# Side-chain swaps in a nanobody against a bacterial integrase

The target is a bacterial integrase, possibly a single domain of it, and the binder is a 123-residue nanobody.

Target sequence: MKLNARQVETAKPKDKAYKLADGGGLYLLVNTNGSRYWRLKYRFAGKEKLLALGVYPDVSLAVAVNDG

Starting nanobody: QVQLVESGGGLVQAGGSLRLSCAASGSISSIPYTGWYRQAPGKERELVAAIIENGRTMYADSVKGRFTISRDNAKNTVYLQMNSLKPEDTAVYYCNFVLRTRGDGPAPAGDYWGKGTPVTVSS

In silico complex, binder last:
Amino acid sequence: MKLNARQVETAKPKDKAYKLADGGGLYLLVNTNGSRYWRLKYRFAGKEKLLALGVYPDVSLAVAVNDG
Amino acid sequence: QVQLVESGGGLVQAGGSLRLSCAASGSISSIPYTGWYRQAPGKERELVAAIIENGRTMYADSVKGRFTISRDNAKNTVYLQMNSLKPEDTAVYYCNFVLRTRGDGPAPAGDYWGKGTPVTVSS
């Protein structure tokens, strides 16, 4: 279940922070103030760990180039 | 005993290209995350590009379309192809591996960093 650019760009804040999953442990956190953060969830020694990757749109997913 | 070997930096004219390499050696069982970061004088270290275990890639907006991250899983090596270089790309570039070793090394994930490779882009 991979996010596309439109889903990320149009994600709107809600009353509580929420996550949009991309797959492989990668997700976009959408905060109540509209900030969007990329995070990677992975497992180490049976525990989940979380890596902060950066703020959308300063950091963004690579998308397939559309040669239209 | 993970060792990171970086190469490929240097001085280049604006508009030129460089290719950075970073190889991780040791008894490695998996690599959930690999990234390139950079730090210019007087600035904070910033993510430039990342690739995760399933192959998904991410880029800083300032380099998107000019830089390409790739990896060779057989060699545990990550590359950063830097095209159309600008003076504002001048920085020390660091590779970062989040990896697991055989025998369950005690270190938390995310803690293997290269020593840094200077890149200078002259106008």

The target site includes nonpolar and aromatic strand residues (Leu26, Trp38, Leu40, Tyr42, Leu51 and Leu53), the charged Lys2 and Asp22, and the stretch from Pro57 to Gly68. Numbering is sequential along each chain and follows no antibody scheme. All structures and binding outcomes are computational estimates, and none has been measured.

## 1. Tyr33→Phe, Thr57→Val, Tyr59→Asn

With Tyr33→Phe in CDR1 and Thr57→Val and Tyr59→Asn in CDR2, the design is about level with the start by the score. Phe33 lies against target Leu40, Leu51 and Leu53 as tyrosine does, suggesting that the hydroxyl is dispensable. Positions 57 and 59 keep their backbone hydrogen bonds to target Ala62 and Ser60. The starting sequence is retained.

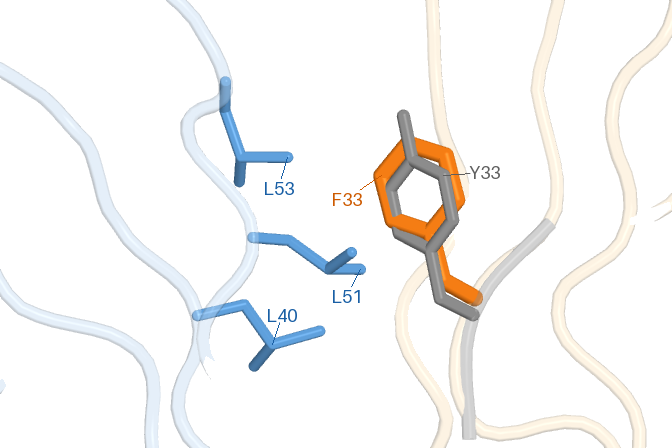
Tyr33→Phe beside target Leu40, Leu51 and Leu53, with the old side chain gray, the new one orange and target residues blue. In every panel, a dashed line is a polar contact in that particular model; a bond that most other predictions lack is treated as absent in the text.

## 2. Met58→Leu, Tyr59→Lys

The CDR2 swaps Met58→Leu and Tyr59→Lys are predicted to strengthen binding, making this the best design so far. Leu58 keeps methionine's contacts with target Trp38, Val59 and Leu61, gives up Leu26 and Ser60, and gains Leu53. Lys59 makes the same contacts as tyrosine. The less flexible leucine may suit this hydrophobic patch, although neither swap is tested alone.

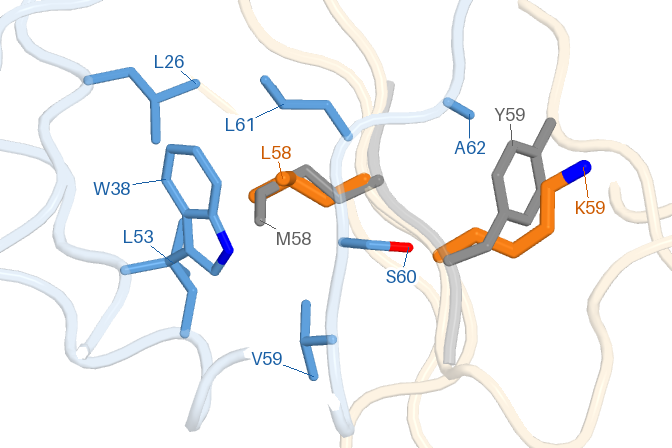
Met58→Leu and Tyr59→Lys with target Leu26, Trp38, Leu53 and Val59 through Ala62.

## 3. Tyr33→Trp, Arg100→His, Pro108→Asn

Combining Tyr33→Trp with Arg100→His and Pro108→Asn in CDR3 is inferior to design 2 by the score. Trp33 covers the same three target leucines. His100 bonds to the target Arg43 backbone, which arginine only grazes, and meets Phe44, while Asn108 loses proline's marginal contact with Phe44. These contacts do not explain the decline.

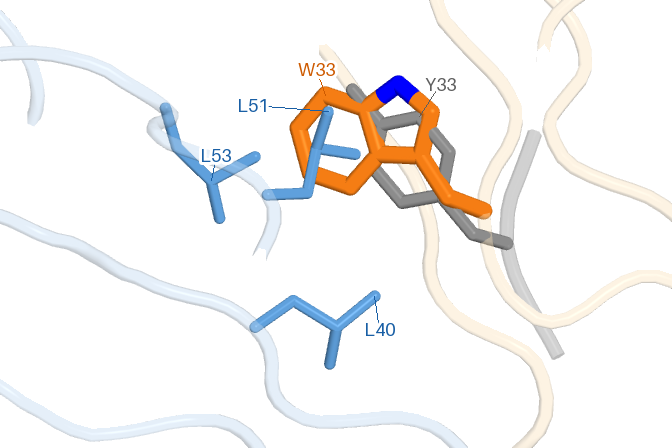
Tyr33→Trp next to target Leu40, Leu51 and Leu53.

## 4. Tyr33→Trp, Arg56→Asp

Pairing Tyr33→Trp with Arg56→Asp in CDR2 is predicted to weaken binding greatly. In design 2, Arg56 forms a salt bridge with target Asp22 and a hydrogen bond to the Leu3 backbone. The variant cannot be placed reliably, so its contacts are unknown. Repulsion between Asp56 and target Asp22 is plausible, and the bulkier Trp33 may contribute.

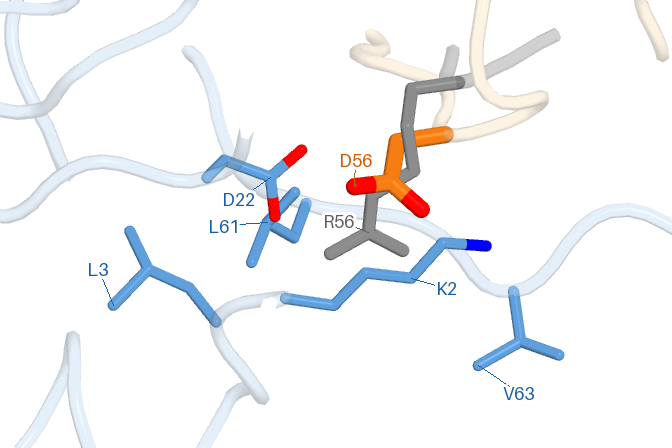
Arg56→Asp with target Lys2, Leu3 and Asp22.

## 5. Arg56→Ser, Thr57→Ala

Arg56→Ser with Thr57→Ala is superior to design 2 by the score, and both swaps are carried forward. Ser56 replaces the salt bridge to target Asp22 with a hydrogen bond and removes a positive charge near target Lys2, which binder Asn54 now contacts. Ala57 keeps its backbone bond and nestles against target Ala62 and Ala64. A small, neutral residue at 56 may suit the mixed charges nearby, but the added packing could also matter.

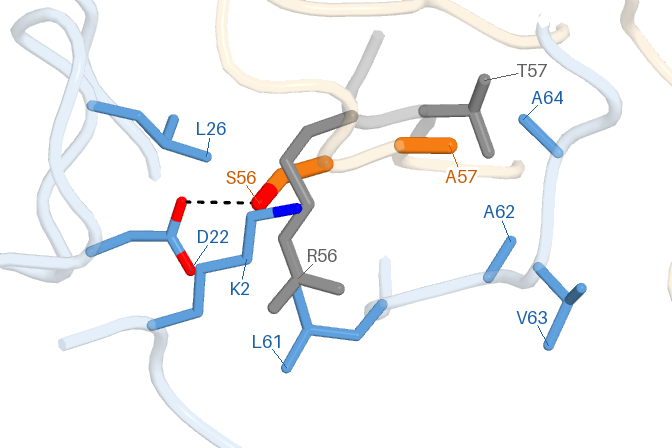
Arg56→Ser and Thr57→Ala with target Lys2, Asp22, Ala62 and Ala64.

## 6. Ile52→Ser, Leu58→Phe

The CDR2 pair Ile52→Ser and Leu58→Phe is far inferior to design 5 by the score. No dependable model of the complex emerges. Serine probably forfeits the nonpolar contact of Ile52 with target Leu26 and Leu40, while phenylalanine may fit poorly in leucine's place beside target Trp38.

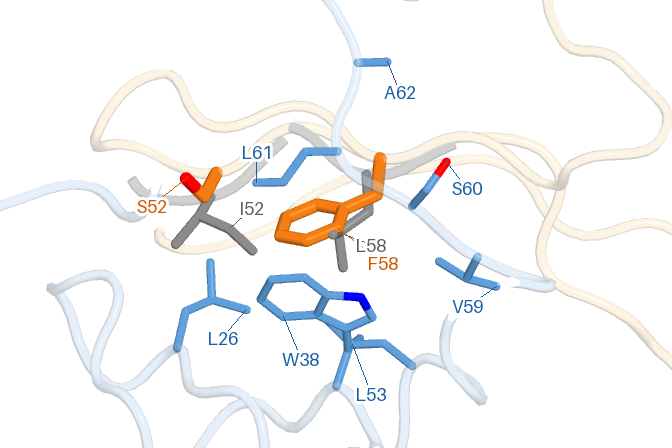
Leu58→Phe and Ile52→Ser with target Leu26, Trp38, Leu53 and Leu61.

## 7. Ala57→Leu, Leu58→Val, Gly110→Gln

Together, Ala57→Leu, Leu58→Val and the CDR3 swap Gly110→Gln are predicted to weaken binding sharply. The binder's placement becomes uncertain. The swaps add bulk where Ala57 meets target Ala62 and Ala64, shorten the hydrophobic side chain at 58, and replace a glycine that skims target Phe44. Any of these could be responsible.

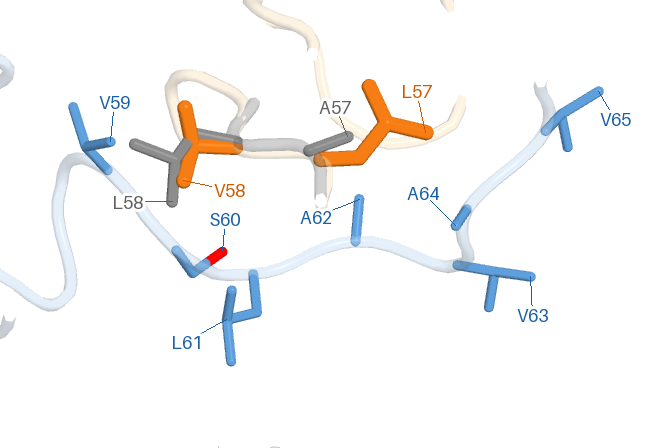
Leu58→Val and Ala57→Leu along target Val59 through Val65.

## 8. Thr34→Arg, Lys59→Asp, Val98→Ile

A design with Thr34→Arg in CDR1, Lys59→Asp in CDR2 and Val98→Ile in CDR3 is superior to design 5 by the score and becomes the best design so far. Neither residue at 34 has a consistent target contact, Asp59 preserves lysine's contacts, and Ile98 rests on target Tyr42 as valine does.

The gains appear in the framework, where binder Arg19 forms a salt bridge with target Asp67, and binder Lys64 hydrogen-bonds to target Ser60 and the Leu61 backbone. The benefit may therefore be indirect, and it cannot be assigned to one swap.

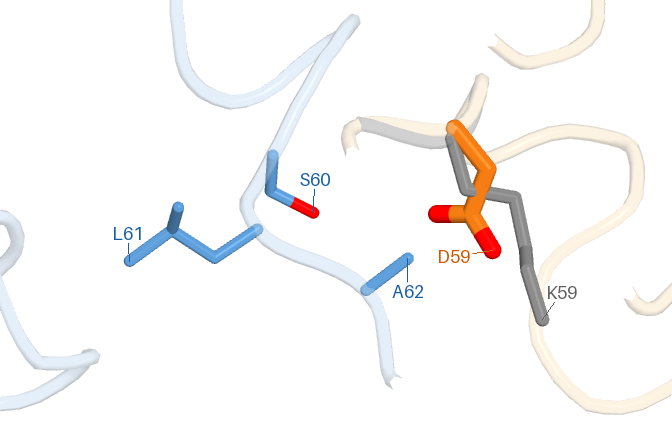
Lys59→Asp beside target Ser60, Leu61 and Ala62.

## 9. Ala57→Arg, Leu58→Val, Ile98→Met

Ala57→Arg, Leu58→Val and Ile98→Met give a design far inferior to design 8 by the score. Arg57 gains a salt bridge to target Asp67, and Met98 adds contact with target Leu51. However, Val58 no longer reaches target Trp38 or Leu53, binder Arg19 loses its own bridge to Asp67, and binder Ile69 and Ser70 lose contacts with target Val65. The losses apparently outweigh the gains.

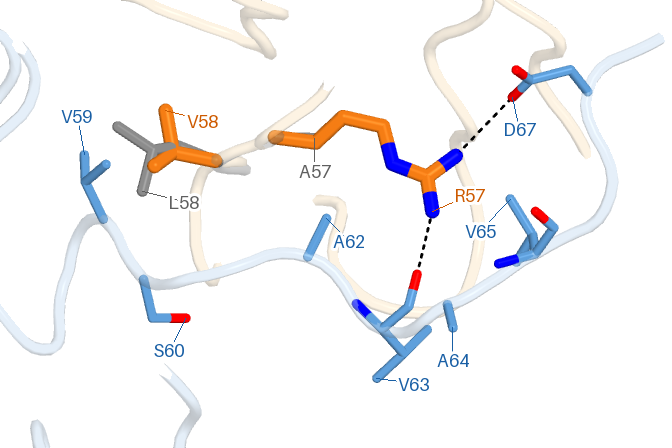
Leu58→Val and Ala57→Arg with target Val59, Ala62, Val63 and Asp67.

## 10. Tyr33→Val, Leu58→Ser, Gly110→Trp

With Tyr33→Val, Leu58→Ser and Gly110→Trp, predicted binding weakens greatly. The modelled arrangement is too uncertain to assign contacts. Valine offers the target leucines less surface than tyrosine, and polar serine is a poor match for the patch around target Trp38, so both hydrophobic contacts probably suffer. Trp110 also adds bulk near target Phe44.

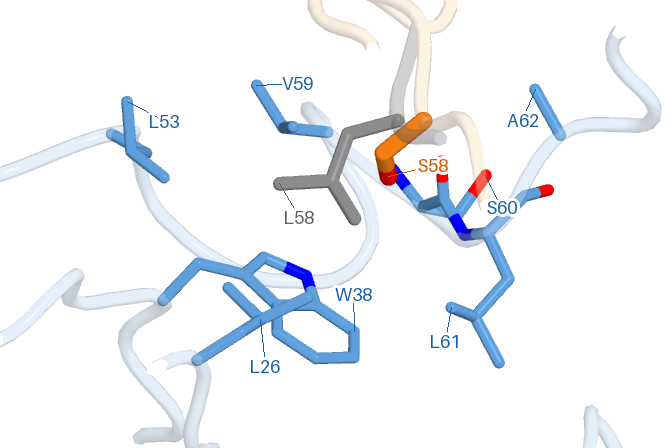
Leu58→Ser laid onto the earlier design's pose, with target Trp38, Leu53, Val59 and Leu61.

## 11. Ala57→Tyr, Asp59→His

The design carrying Ala57→Tyr and Asp59→His is far inferior by the score. Both positions keep their backbone bonds, Tyr57 adds contact with target Ala64 and Val65, and His59 adds a hydrogen bond to target Ser60. Yet the Arg19 salt bridge and both Lys64 hydrogen bonds from the binder framework disappear, suggesting that the larger rings gain local contacts at the framework's expense.

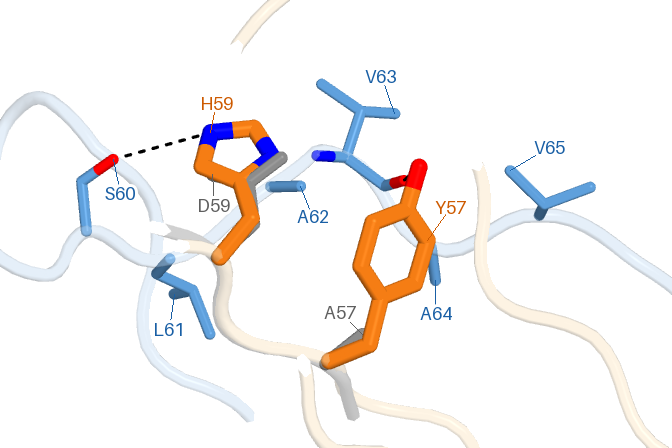
Ala57→Tyr and Asp59→His along target Ser60 through Val65.

## 12. Leu58→Trp, Ala109→Ile

Leu58→Trp with Ala109→Ile in CDR3 is predicted to weaken binding severely. No reliable binding geometry is found. Tryptophan may be too large for leucine's space among target Trp38, Leu53 and Leu61, and branched isoleucine could disturb the backbone bond between Ala109 and target Arg43.

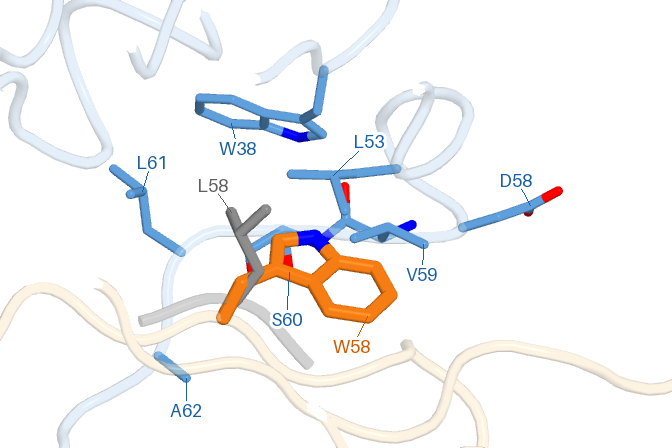
Leu58→Trp superimposed on the earlier design's pose, with target Trp38, Leu53 and Leu61.

## 13. Tyr33→Arg, Ile52→Leu

Tyr33→Arg and Ile52→Leu leave the design far inferior to the best design so far by the score. Its position on the target is unresolved. Arginine would put a charge where tyrosine meets three target leucines, which is probably costly. Leu52 stays nonpolar, but its different branching may alter the contact with target Leu26.

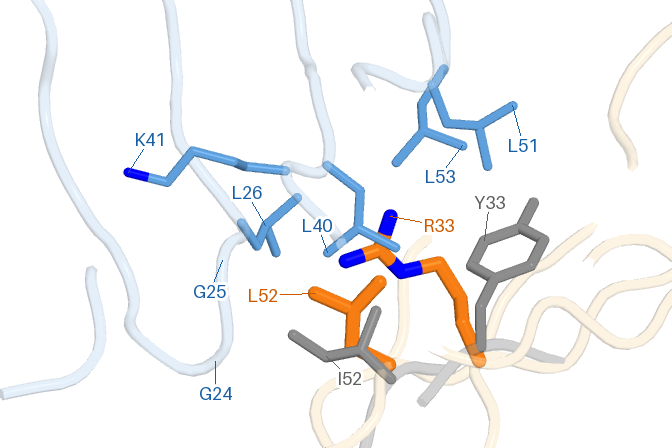
Tyr33→Arg and Ile52→Leu laid onto the earlier design's pose, with target Leu26, Leu40, Leu51 and Leu53.

## 14. Tyr33→Ile, Ala57→Val, Pro108→Val

The swaps Tyr33→Ile, Ala57→Val and Pro108→Val are predicted to weaken binding. Ile33 and Val57 keep the existing contacts, but Val108 only brushes target Phe44 and Ala45, against which proline sits. Framework links to target Val65 and Asp67 are also lost. Because Val57 is tolerated in design 1, the other swaps are likelier causes, though the background differs.

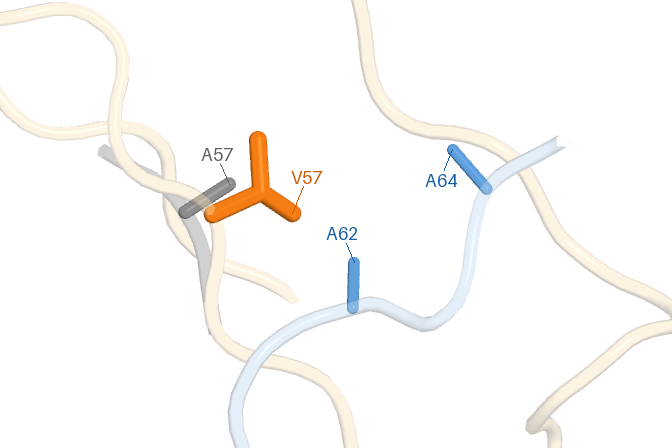
Ala57→Val beside target Ala62 and Ala64.

## 15. Gly55→Val, Ala109→Asp

Gly55→Val in CDR2 with Ala109→Asp is inferior to design 8 by the score. Val55 gains a backbone hydrogen bond to target Lys2, but neighbouring binder Asn54 loses its contacts with Lys2 and Asp22. Asp109 touches target Phe44 and lacks alanine's backbone bond to Arg43. Either loss could account for the result.

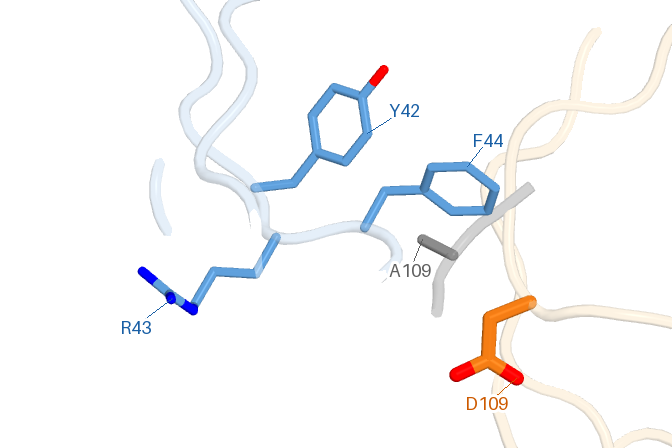
Ala109→Asp with target Tyr42, Arg43 and Phe44.

## 16. Asp59→Tyr, Ile98→Arg

After Asp59→Tyr and Ile98→Arg, predicted binding is much weaker. The binder shifts, and position 59 loses its backbone bond to target Ser60. Arg98 bonds to the target Ala52 backbone in place of isoleucine's contact with Tyr42. Since Tyr59 pairs with target Ser60 in the starting design, the charge at 98 is the more probable cause.

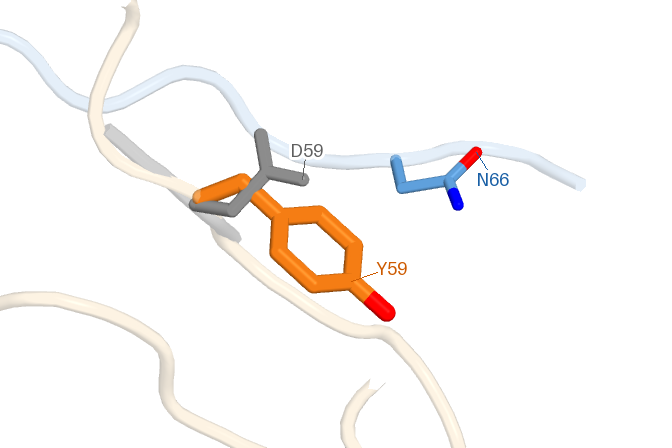
Asp59→Tyr near target Asn66, with the old binder laid onto the new pose.

## 17. Leu58→Phe, Ala109→Tyr

Combining Leu58→Phe and Ala109→Tyr is far inferior to design 8 by the score. Phe58 gains target Leu26 but loses Leu53 and Val59. Tyr109 retains the backbone bond to target Arg43 and also lies against that residue. As in design 6, a poorly fitting ring at 58 is plausible, but the swap is not isolated.

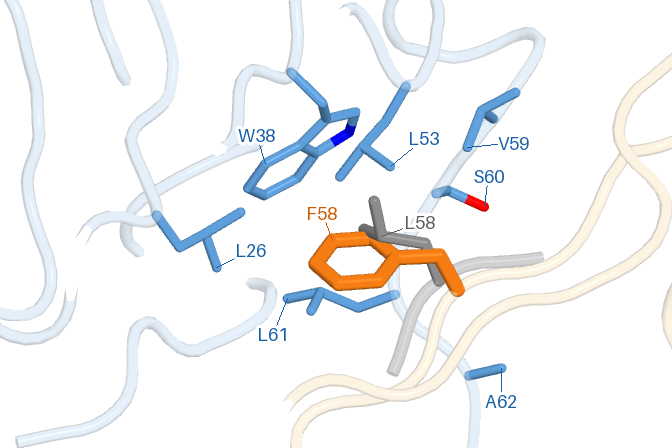
Leu58→Phe among target Leu26, Trp38, Leu53, Val59 and Leu61.

## The final design and what the target favors

Design 8 is the best overall and is far superior to the start by the score. Its net swaps are Thr34→Arg, Arg56→Ser, Thr57→Ala, Met58→Leu, Tyr59→Asp and Val98→Ile.

Final nanobody: QVQLVESGGGLVQAGGSLRLSCAASGSISSIPYRGWYRQAPGKERELVAAIIENGSALDADSVKGRFTISRDNAKNTVYLQMNSLKPEDTAVYYCNFILRTRGDGPAPAGDYWGKGTPVTVSS

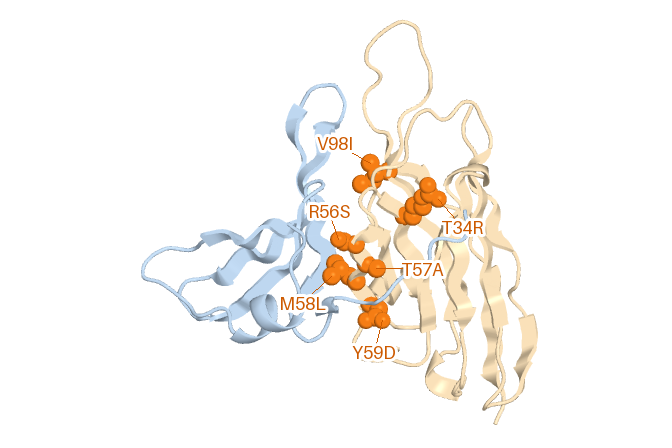
The final complex, with the target pale blue, the binder pale orange and side chains that differ from the start as orange spheres.

Every design changes several residues, so preferences at single positions are inferences. The predictions favor well-fitted hydrophobic side chains: leucine at binder position 58 against target Trp38, Leu53, Val59 and Leu61; tyrosine or phenylalanine at 33 over Leu40, Leu51 and Leu53; and isoleucines at 52 and 98 against Leu26 and Tyr42, respectively.

Around these, they favor a small polar residue at 56 near target Lys2 and Asp22, a small residue at 57, and retention of binder Gly55, Pro108 and Ala109. Position 59 pairs through its backbone and accepts either charge. The backbone bonds to target Arg43, Ser60 and Ala62 appear worth preserving, as do the framework contacts with target Val65 and Asp67.

The predictions disfavor designs with aromatic or shorter side chains at 58, bulk at 57, aspartate at 56 or arginine at 33 or 98, and those that gain a local contact while losing the framework's hold on the target.